# Substitutions in a nanobody against a NADAR domain-containing protein

The target was a NADAR domain-containing protein: MSEAEQQRFTFFWQAHSPFSQWHPSDFTVDGVRYVCAEQYMMAGKARLFGDNEALASILSSKSPKTHKALGRKVRDFDNTRWEKARERIVYEGNRAKFTQSPELLKALLATAGTELVEASPVDRIWGVGLDEEDPRILHPAKWRGLNLLGKVLTKLREDLLAEGVTEASSAES

The starting nanobody, numbered sequentially along its chain, was: DVQLVESGGGLVQPGGSLRLSCAASESIFNKKLIAWYRQGPGEQRELVAVISSKGKTDYADSVKGRFTISRDNAKNMVYLLMSNLRPEDTAVYYCNRVNSNPWGQGTQVTVSS

The two are predicted to dock like this:
């Protein structure tokens, strides 16, 4: 039996995983080059709140740690506005990331049939608040976080499959 | 790749007890999650109990309070103690590392009067 047939979840966490916001990934959106999905997300946050100084600093940095730190300092932050926009922003960045690299696209499509789950013991928004060694991670009703990143990536994969993007048709991605 | 072999199944009356054993071909000390699953006739395989390398456990609601998973890292063993067995517990029982292949042959548990 194949691993994909017996697996309901694809767990990921930390920068070594292609699904992490911190994974090195070179992509372009609207003529702007990014070095990881975290940079795109934090640039989108700075744009949302009109903080051009933070935006310039985020775009000039290559470090996801720095991107995150600068995103925390975005001026005129309003949590309600951020919560309404963040999933779209993360989706847009990850769509560019995964469709502009054949290697990353292949990795994403290979997860078909599973739900992607960020197994972060500390992130209760983007992850599930449990690491992959916690038995509760196997039961979604017991998750301690929203898994927004896992949900966005799962939706992105399904959208790409519905658009006819497959391993056989991925040559144009 | 660790081979896991199930044993200890058999025929038991309702209300009875059995202990299933899961023997590893090599050390499972660093394995993340080890679980028992079961599959009844014509049914999908379902998770029954899980244990972490540090001994944290969780159970399916249908067996909670009746089944106990445990491990002995020195012996490369994982156990499932099944108490107060019911006819609906009849299934082939498998142990495996979570998200791992291949599956073993399993061990049959039949609960019947």
């Amino acid at each position: 039996m194949s691993e994909a047939e017996q697996q309901r979840f694809t767990f990921f966490w930390q920068a070594h995983s292609p699904f992490s916001q911190w994974h090195p990934s070179d992509f372009t959106v609207d003529g702007v080059r990014y070095v990881c999905a975290e940079q795109y997300m934090m640039a989108g946050k700075a744009r949302l709140f009109g903080d051009n100084e933070a935006l310039a600093s985020i775009l000039s940095s290559k470090s996801p740690k720095t991107h995150k730190a600068l995103g925390r300092k975005v001026r005129d932050f309003d949590n309600t506005r951020w919560e309404k926009a963040r999933e779209r922003i993360v989706y847009e960045g990850n769509r560019a990331k995964f469709t502009q690299s054949p290697e990353l696209l292949k990795a994403l499509l290979a997860t078909a049939g599973t739900e992607l789950v960020e197994a972060s013991p500390v992130d209760r928004i983007w992850g599930v608040g449990l690491d992959e060694e916690d038995p509760r991670i196997l039961h979604p009703a017991k998750w301690r976080g929203l898994n927004l990143l896992g949900k966005v990536l799962t939706k992105l994969r399904e959208d790409l499959l519905a658009e006819g993007v497959t391993e056989a048709s991925s040559a144009e991605s | 790749d660790v081979q896991l072999v199930e044993s200890g199944g058999g025929l038991v009356q309702p209300g009875g007890s059995l202990r299933l054993s899961c023997a590893a071909s090599e050390s499972i000390f660093n394995k993340k999650l080890i679980a028992w699953y079961r599959q009844g006739p014509g049914e999908q395989r379902e998770l029954v109990a899980v244990i972490s390398s540090k001994g944290k456990t969780d159970y399916a609601d249908s067996v909670k309070g009746r089944f106990t998973i445990s491990r002995d890292n020195a012996k490369n063993m994982v156990y499932l103690l099944m108490s107060n067995l019911r006819p609906e517990d009849t299934a082939v029982y498998y142990c495996n590392r979570v998200n791992s292949n291949p599956w073993g042959q399993g061990t049959q548990v039949t609960v019947s009067s």

Every structure and binding outcome described here came from computational prediction, not from measurement.

## L33Q+N99K

The first variant changed two binder loops. L33 in CDR1 rested against target E133, P135 and L138, while N99 in CDR3 grazed target Q7, F9 and F11. L33Q+N99K was a predicted loss for binding, so the starting design stayed the best so far. No reliable complex emerged. Making a nonpolar contact polar may have hurt, but the two substitutions could not be judged separately.

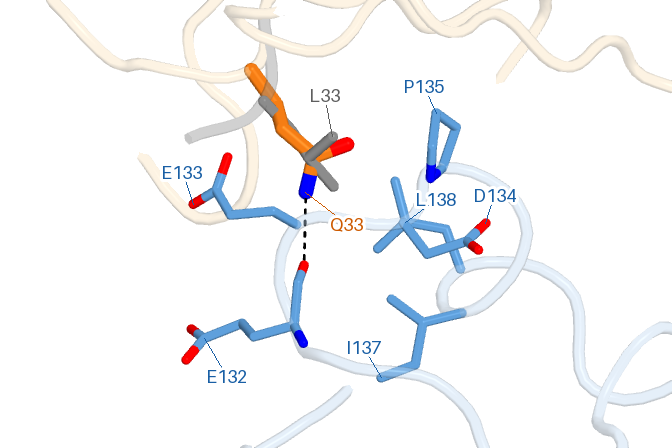
Binder L33Q beside target E133, P135 and L138, with the old side chain gray, the new one orange and target residues blue. The close-ups each come from a single predicted structure, whose polar contacts are dashed; the description keeps to bonds found in a majority of the models.

## L33Y

Here the binder leucine lying against target E133, P135 and L138 became tyrosine. With the best design so far as the baseline, L33Y lowered predicted affinity and was dropped. The binder could not be placed with confidence. Perhaps the large, rigid ring did not fit where leucine had.

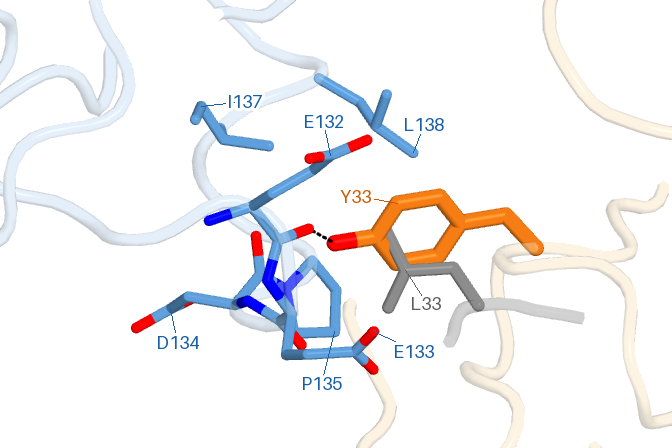
Binder L33Y with target residues E132 to P135, I137 and L138.

## L33Q+T57S

Glutamine again replaced binder L33, now together with serine at CDR2 position 57, where threonine had only brushed target P135. Next to the best design so far, the L33Q+T57S variant was predicted to bind worse, and it was set aside. Its position on the target was uncertain. Suspicion fell on L33Q, shared with the first variant, although it had not been tested alone.

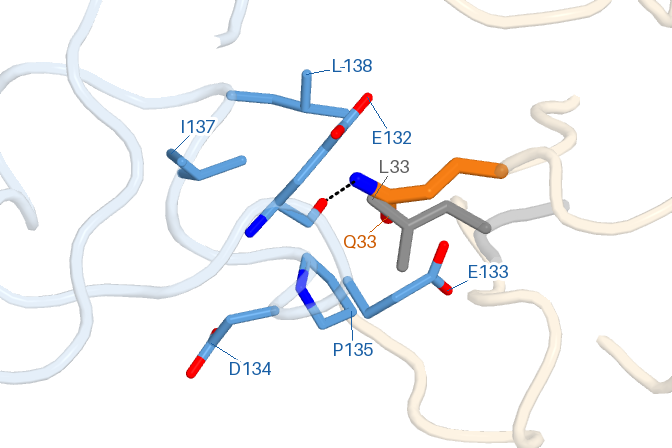
Binder L33Q near target E133, D134, P135 and L138.

## L33I+N101S

This variant exchanged binder L33 for its isomer and shortened N101, a CDR3 residue with no consistent target contact. L33I+N101S was a computed loss for binding and was not kept. There was no dependable pose to inspect. Isoleucine is also hydrophobic but branches closer to the backbone, so shape may have mattered at position 33, though N101S could have contributed.

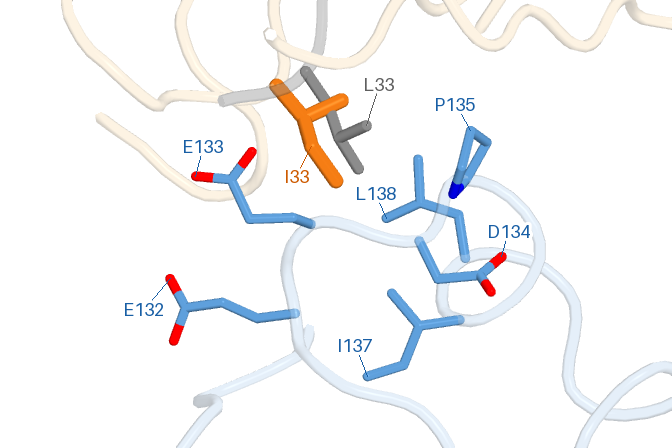
Binder L33I shown with target E133, P135 and L138.

## N99L

Binder N99, in faint contact with target Q7, F9 and F11, became leucine. Against the baseline of the best design so far, N99L lowered the expected affinity and was discarded. No convincing binding mode was found. Two nearby phenylalanines might seem to invite a hydrophobic residue, but the result suggested that nonpolar character alone was not enough.

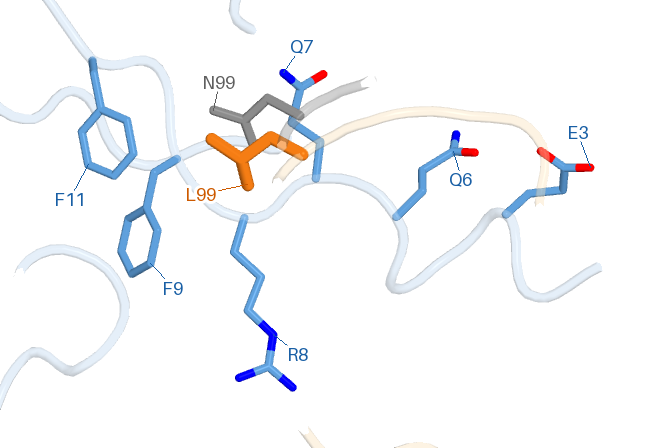
Binder N99L among target Q7, R8, F9 and F11.

## K56L

In the binder's CDR2, leucine replaced K56, which leaned on target P135. Next to the best design so far, the K56L variant was predicted to bind about equally well, and it was not adopted. Leucine kept the proline contact, probably supplying the same sort of hydrocarbon surface as the stem of lysine.

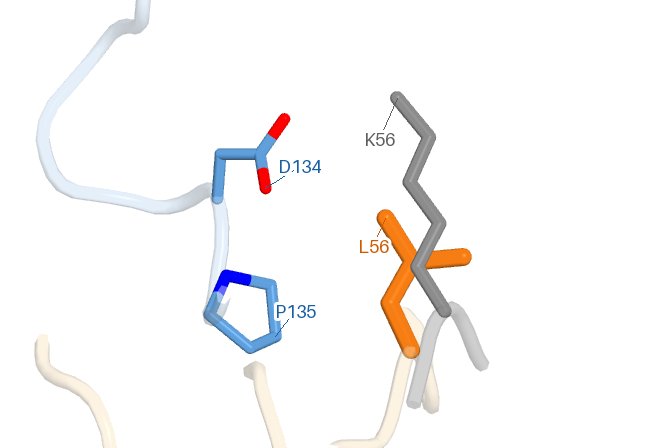
Binder K56L beside target D134 and P135.

## Y59D+N99R

Binder Y59 in CDR2 only skimmed target K142, as binder N99 did target Q7, F9 and F11. Y59D+N99R was roughly binding-neutral in the prediction, so neither substitution was carried forward.

The pose nevertheless shifted. Binder D59 had no steady partner, and R99 lay against target Q6 and F11. In the binder's framework, Y37 packed against and hydrogen-bonded to target Q6, R45 formed a backbone-to-backbone hydrogen bond with target E3, and K64 was no longer near the like charge of target K142. These apparently helpful contacts did not explain the lack of improvement.

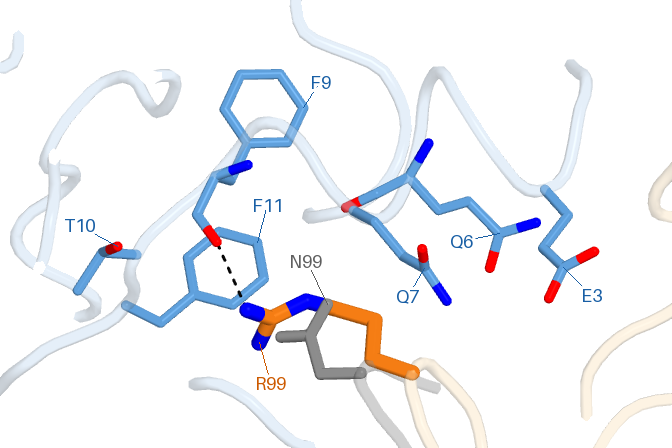
Binder N99R with target E3, Q6, F9 and F11.

## V98I

Binder V98 in CDR3 sat against target L138, and isoleucine lengthened it by one carbon. With the best design so far as the baseline, V98I reduced predicted affinity and was left behind. The complex was too uncertain to interpret, but the contact may have had no room to spare.

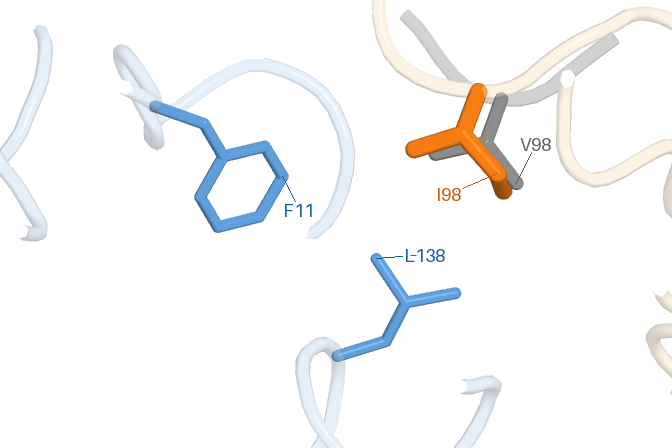
Binder V98I near target F11 and L138.

## S52I

S52, a small residue in the binder's CDR2 that touched target P135, became isoleucine. Compared with the best design so far, the S52I variant was modelled as binding worse, so serine stayed. No trustworthy pose resulted. A bulky, branched side chain might have held CDR2 away from the proline.

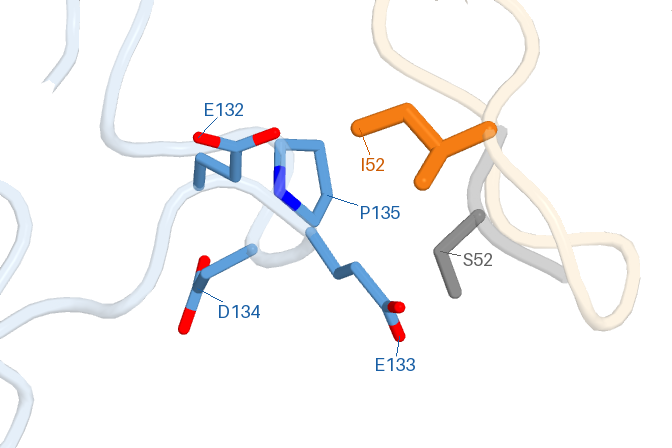
Binder S52I alongside target residues E132 to P135.

## V50I

Binder V50, also in CDR2, contacted both target P135 and L138. V50I was a predicted loss for binding and was not retained. The binder again lacked a well-defined placement. Crowding was a plausible cause, since the substitution added bulk with little change in chemistry.

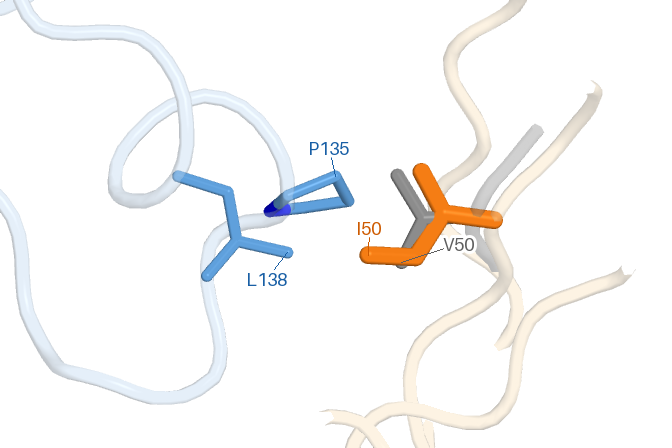
Binder V50I with target P135 and L138.

## K32Y

Binder K32 in CDR1 made only glancing contact with target E132 and E133. Relative to the best design so far, K32Y lowered computed affinity, and lysine was kept. The prediction gave no reliable arrangement of the two proteins. Even with little direct contact, lysine may have been attracted to the two glutamates in a way that neutral tyrosine could not match.

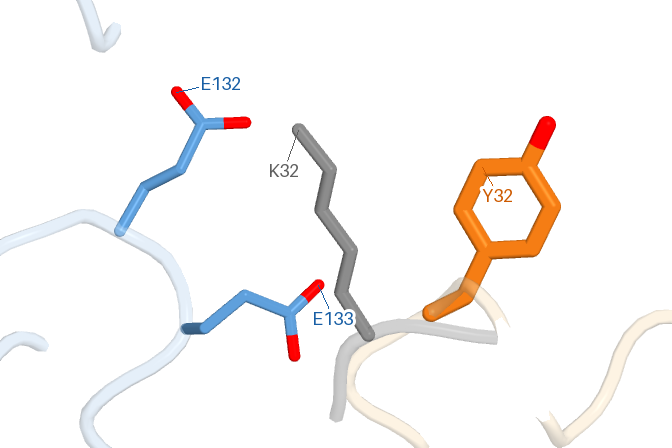
Binder K32Y beside target E132 and E133.

## N99Q

This substitution kept the amide of binder N99, which just reached target Q7, F9 and F11, and extended it by one methylene group. Next to the best design so far, the N99Q variant was predicted to bind better, and it became the new baseline.

Q99 settled against target Q7 and F9 and hydrogen-bonded to the backbone of target R8 and F9. Elsewhere, binder W103 gained contact with target E5, while binder L47 lost contact with target L138. The extra length probably brought the amide within reach of backbone groups that asparagine had not engaged.

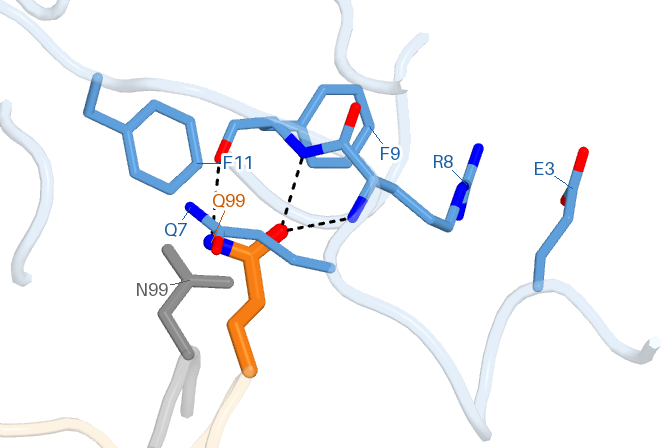
Binder N99Q among target Q7, R8, F9 and F11.

## V50T+S52G

With Q99 in place, two binder CDR2 residues changed. V50 lay against target P135 and L138, and S52 now only grazed target E133 and P135. V50T+S52G was a large predicted gain for binding, and both substitutions were carried forward.

T50 kept the contact with P135 but not with L138, and G52 remained at the fringe of E133 and P135. The contacts did not explain so large a gain. Removing the serine side chain may have let the loop fit more comfortably, or the polar threonine may have suited its surroundings, but neither substitution could be credited alone.

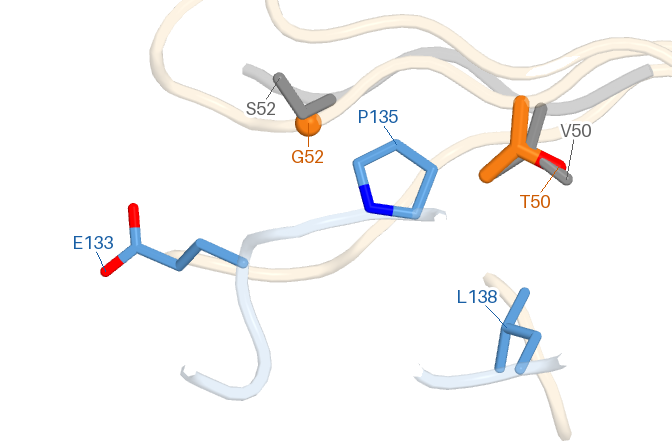
Binder V50T+S52G with target E133, P135 and L138.

## Q99E

Binder Q99 rested on target Q7 and hydrogen-bonded to the backbone of target R8 and F9. With the best design so far as the baseline, Q99E lowered predicted affinity, so glutamine stayed. E99 preserved the Q7 contact and the bond to R8 but lost the bond to F9. A charged glutamate side chain accepts hydrogen bonds but cannot donate them, which suggested that glutamine's donor group mattered.

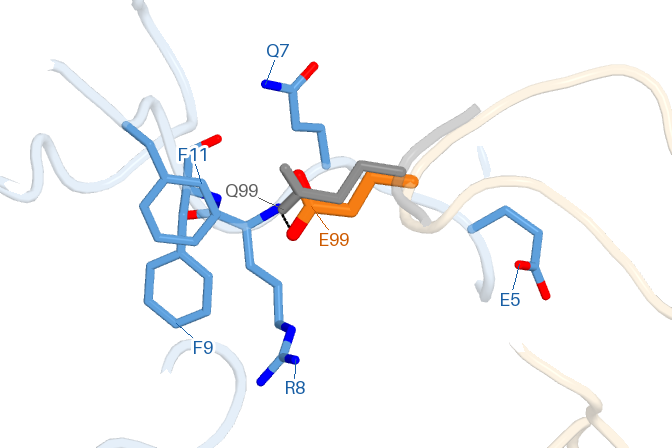
Binder Q99E near target Q7, R8 and F9.

## K56N

By this stage binder K56 touched target P135 and formed a salt bridge with target D134, while lying near the like charge of target R136. Next to the best design so far, the K56N variant was expected to bind about equally well, and the baseline did not change. N56 still met P135, and binder Q99 gained packing against target F9. Losing an attraction and a repulsion together may have roughly cancelled out.

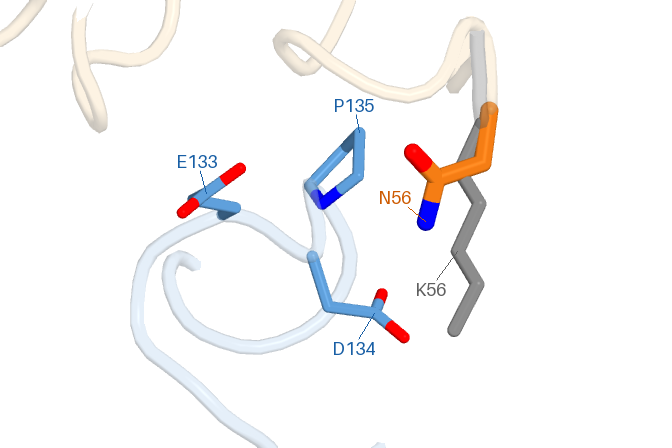
Binder K56N beside target E133, D134 and P135.

## G52S+Q99N

This variant restored two starting residues while keeping T50. Binder G52 lightly touched target E133 and P135, and binder Q99 engaged target Q7 and the backbone of R8 and F9. G52S+Q99N was a large predicted loss for binding and was rejected. No credible pose remained. The shorter amide may have fallen short of its backbone partners, although this variant could not separate that effect from the return of serine.

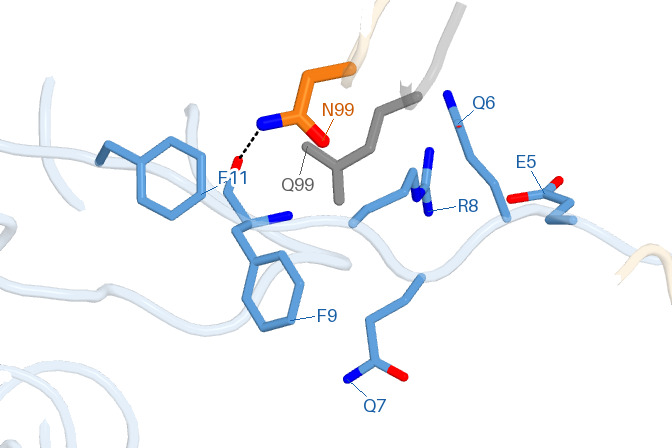
Binder Q99N with target residues E5 to F9 and F11.

## K31F+K56N

Binder K31 in CDR1 lay against target E133, and binder K56 sat by target D134, P135 and R136. With the best design so far as the baseline, K31F+K56N raised predicted affinity, and both substitutions were kept.

F31 made no consistent target contact, while N56 stayed on P135. The new interactions arose nearby, where binder L33 reached target E132 and binder K54 formed a salt bridge with target D131. Since K56N alone had been neutral, K31F appeared to make the difference, either by itself or in concert with N56. Its effect was probably indirect, perhaps through a small adjustment of the loops.

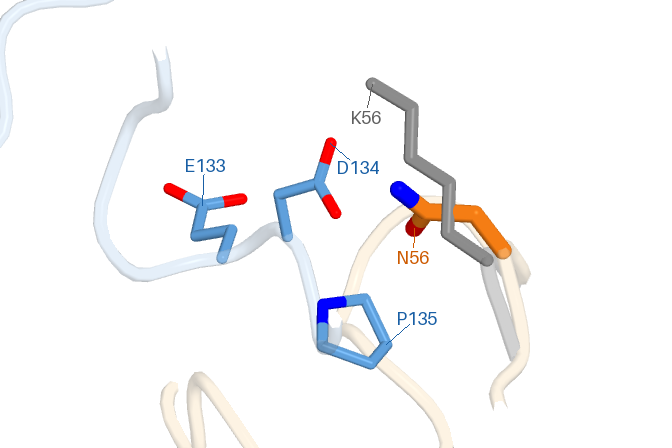
Binder K56N shown with target residues E133 to P135.

## Q99N

Binder Q99, still against target Q7 and bonded to the backbone of R8 and F9, was now shortened on its own. Next to the best design so far, the Q99N variant was predicted to bind far worse, and glutamine was retained. N99 kept the hydrogen bond to F9 but lost both the R8 bond and the Q7 contact. A new contact between binder T50 and target L138 did not compensate. Because both side chains carry an amide, reach was the likely reason.

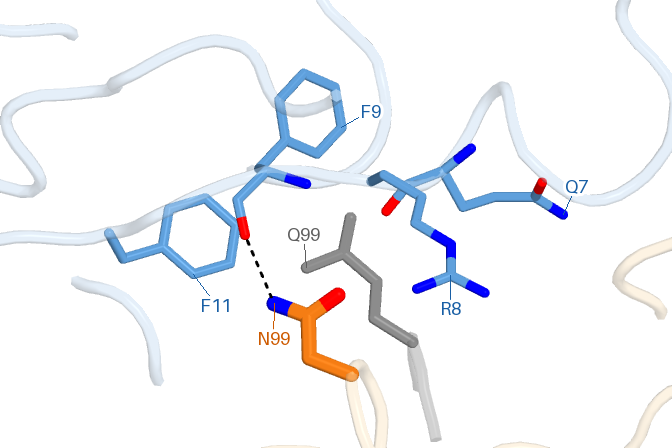
Binder Q99N near target Q7, R8, F9 and F11.

## The final design: K31F+V50T+S52G+K56N+N99Q

The best design overall had a confidently modelled interface and was predicted to bind far better than the starting nanobody.

Its sequence was: DVQLVESGGGLVQPGGSLRLSCAASESIFNFKLIAWYRQGPGEQRELVATIGSKGNTDYADSVKGRFTISRDNAKNMVYLLMSNLRPEDTAVYYCNRVQSNPWGQGTQVTVSS

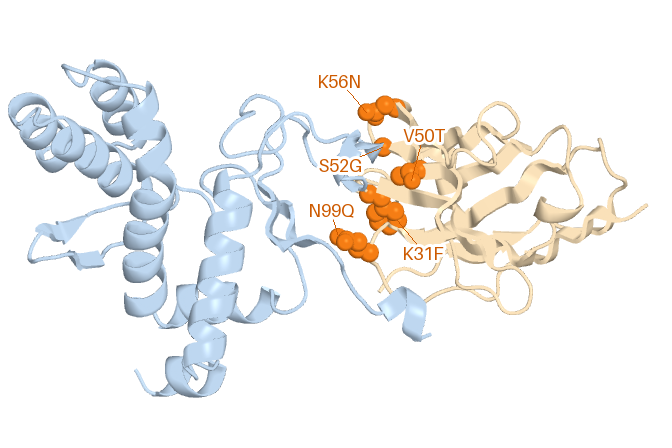
The whole final complex, with the target pale blue, the binder pale orange and side chains that differ from the start as orange spheres.

## What this target wanted from a binder

The predictions favored a close fit around target P135 and L138. Binder L33 contacted both, V98 met L138, and T50 and N56 met P135. Leucine was preferred at position 33, where every variant carrying a replacement fared worse, although only tyrosine was tested alone. Compact residues were favored nearby, especially T50 and G52 as a pair. Added bulk looked like the thing to avoid, since isoleucine at position 50, 52 or 98 weakened predicted binding.

At the target's Q7 to F9 segment, the predictions favored glutamine at binder position 99, apparently for its reach and its ability to both donate and accept hydrogen bonds. Asparagine and glutamate did worse than glutamine, and leucine did worse than asparagine.

Around these sites, the favored design offered complementary polar groups. Binder K32 and K54 formed salt bridges with target E132 and D131, respectively, and replacing K32 with tyrosine was disfavored. Binder S53 hydrogen-bonded to target E133, and binder D58 paired with target H139 and K142, though S53, K54 and D58 were never varied. Binder position 56 tolerated lysine, leucine and asparagine, while phenylalanine at position 31 was favored alongside N56 despite having no steady contact with the target.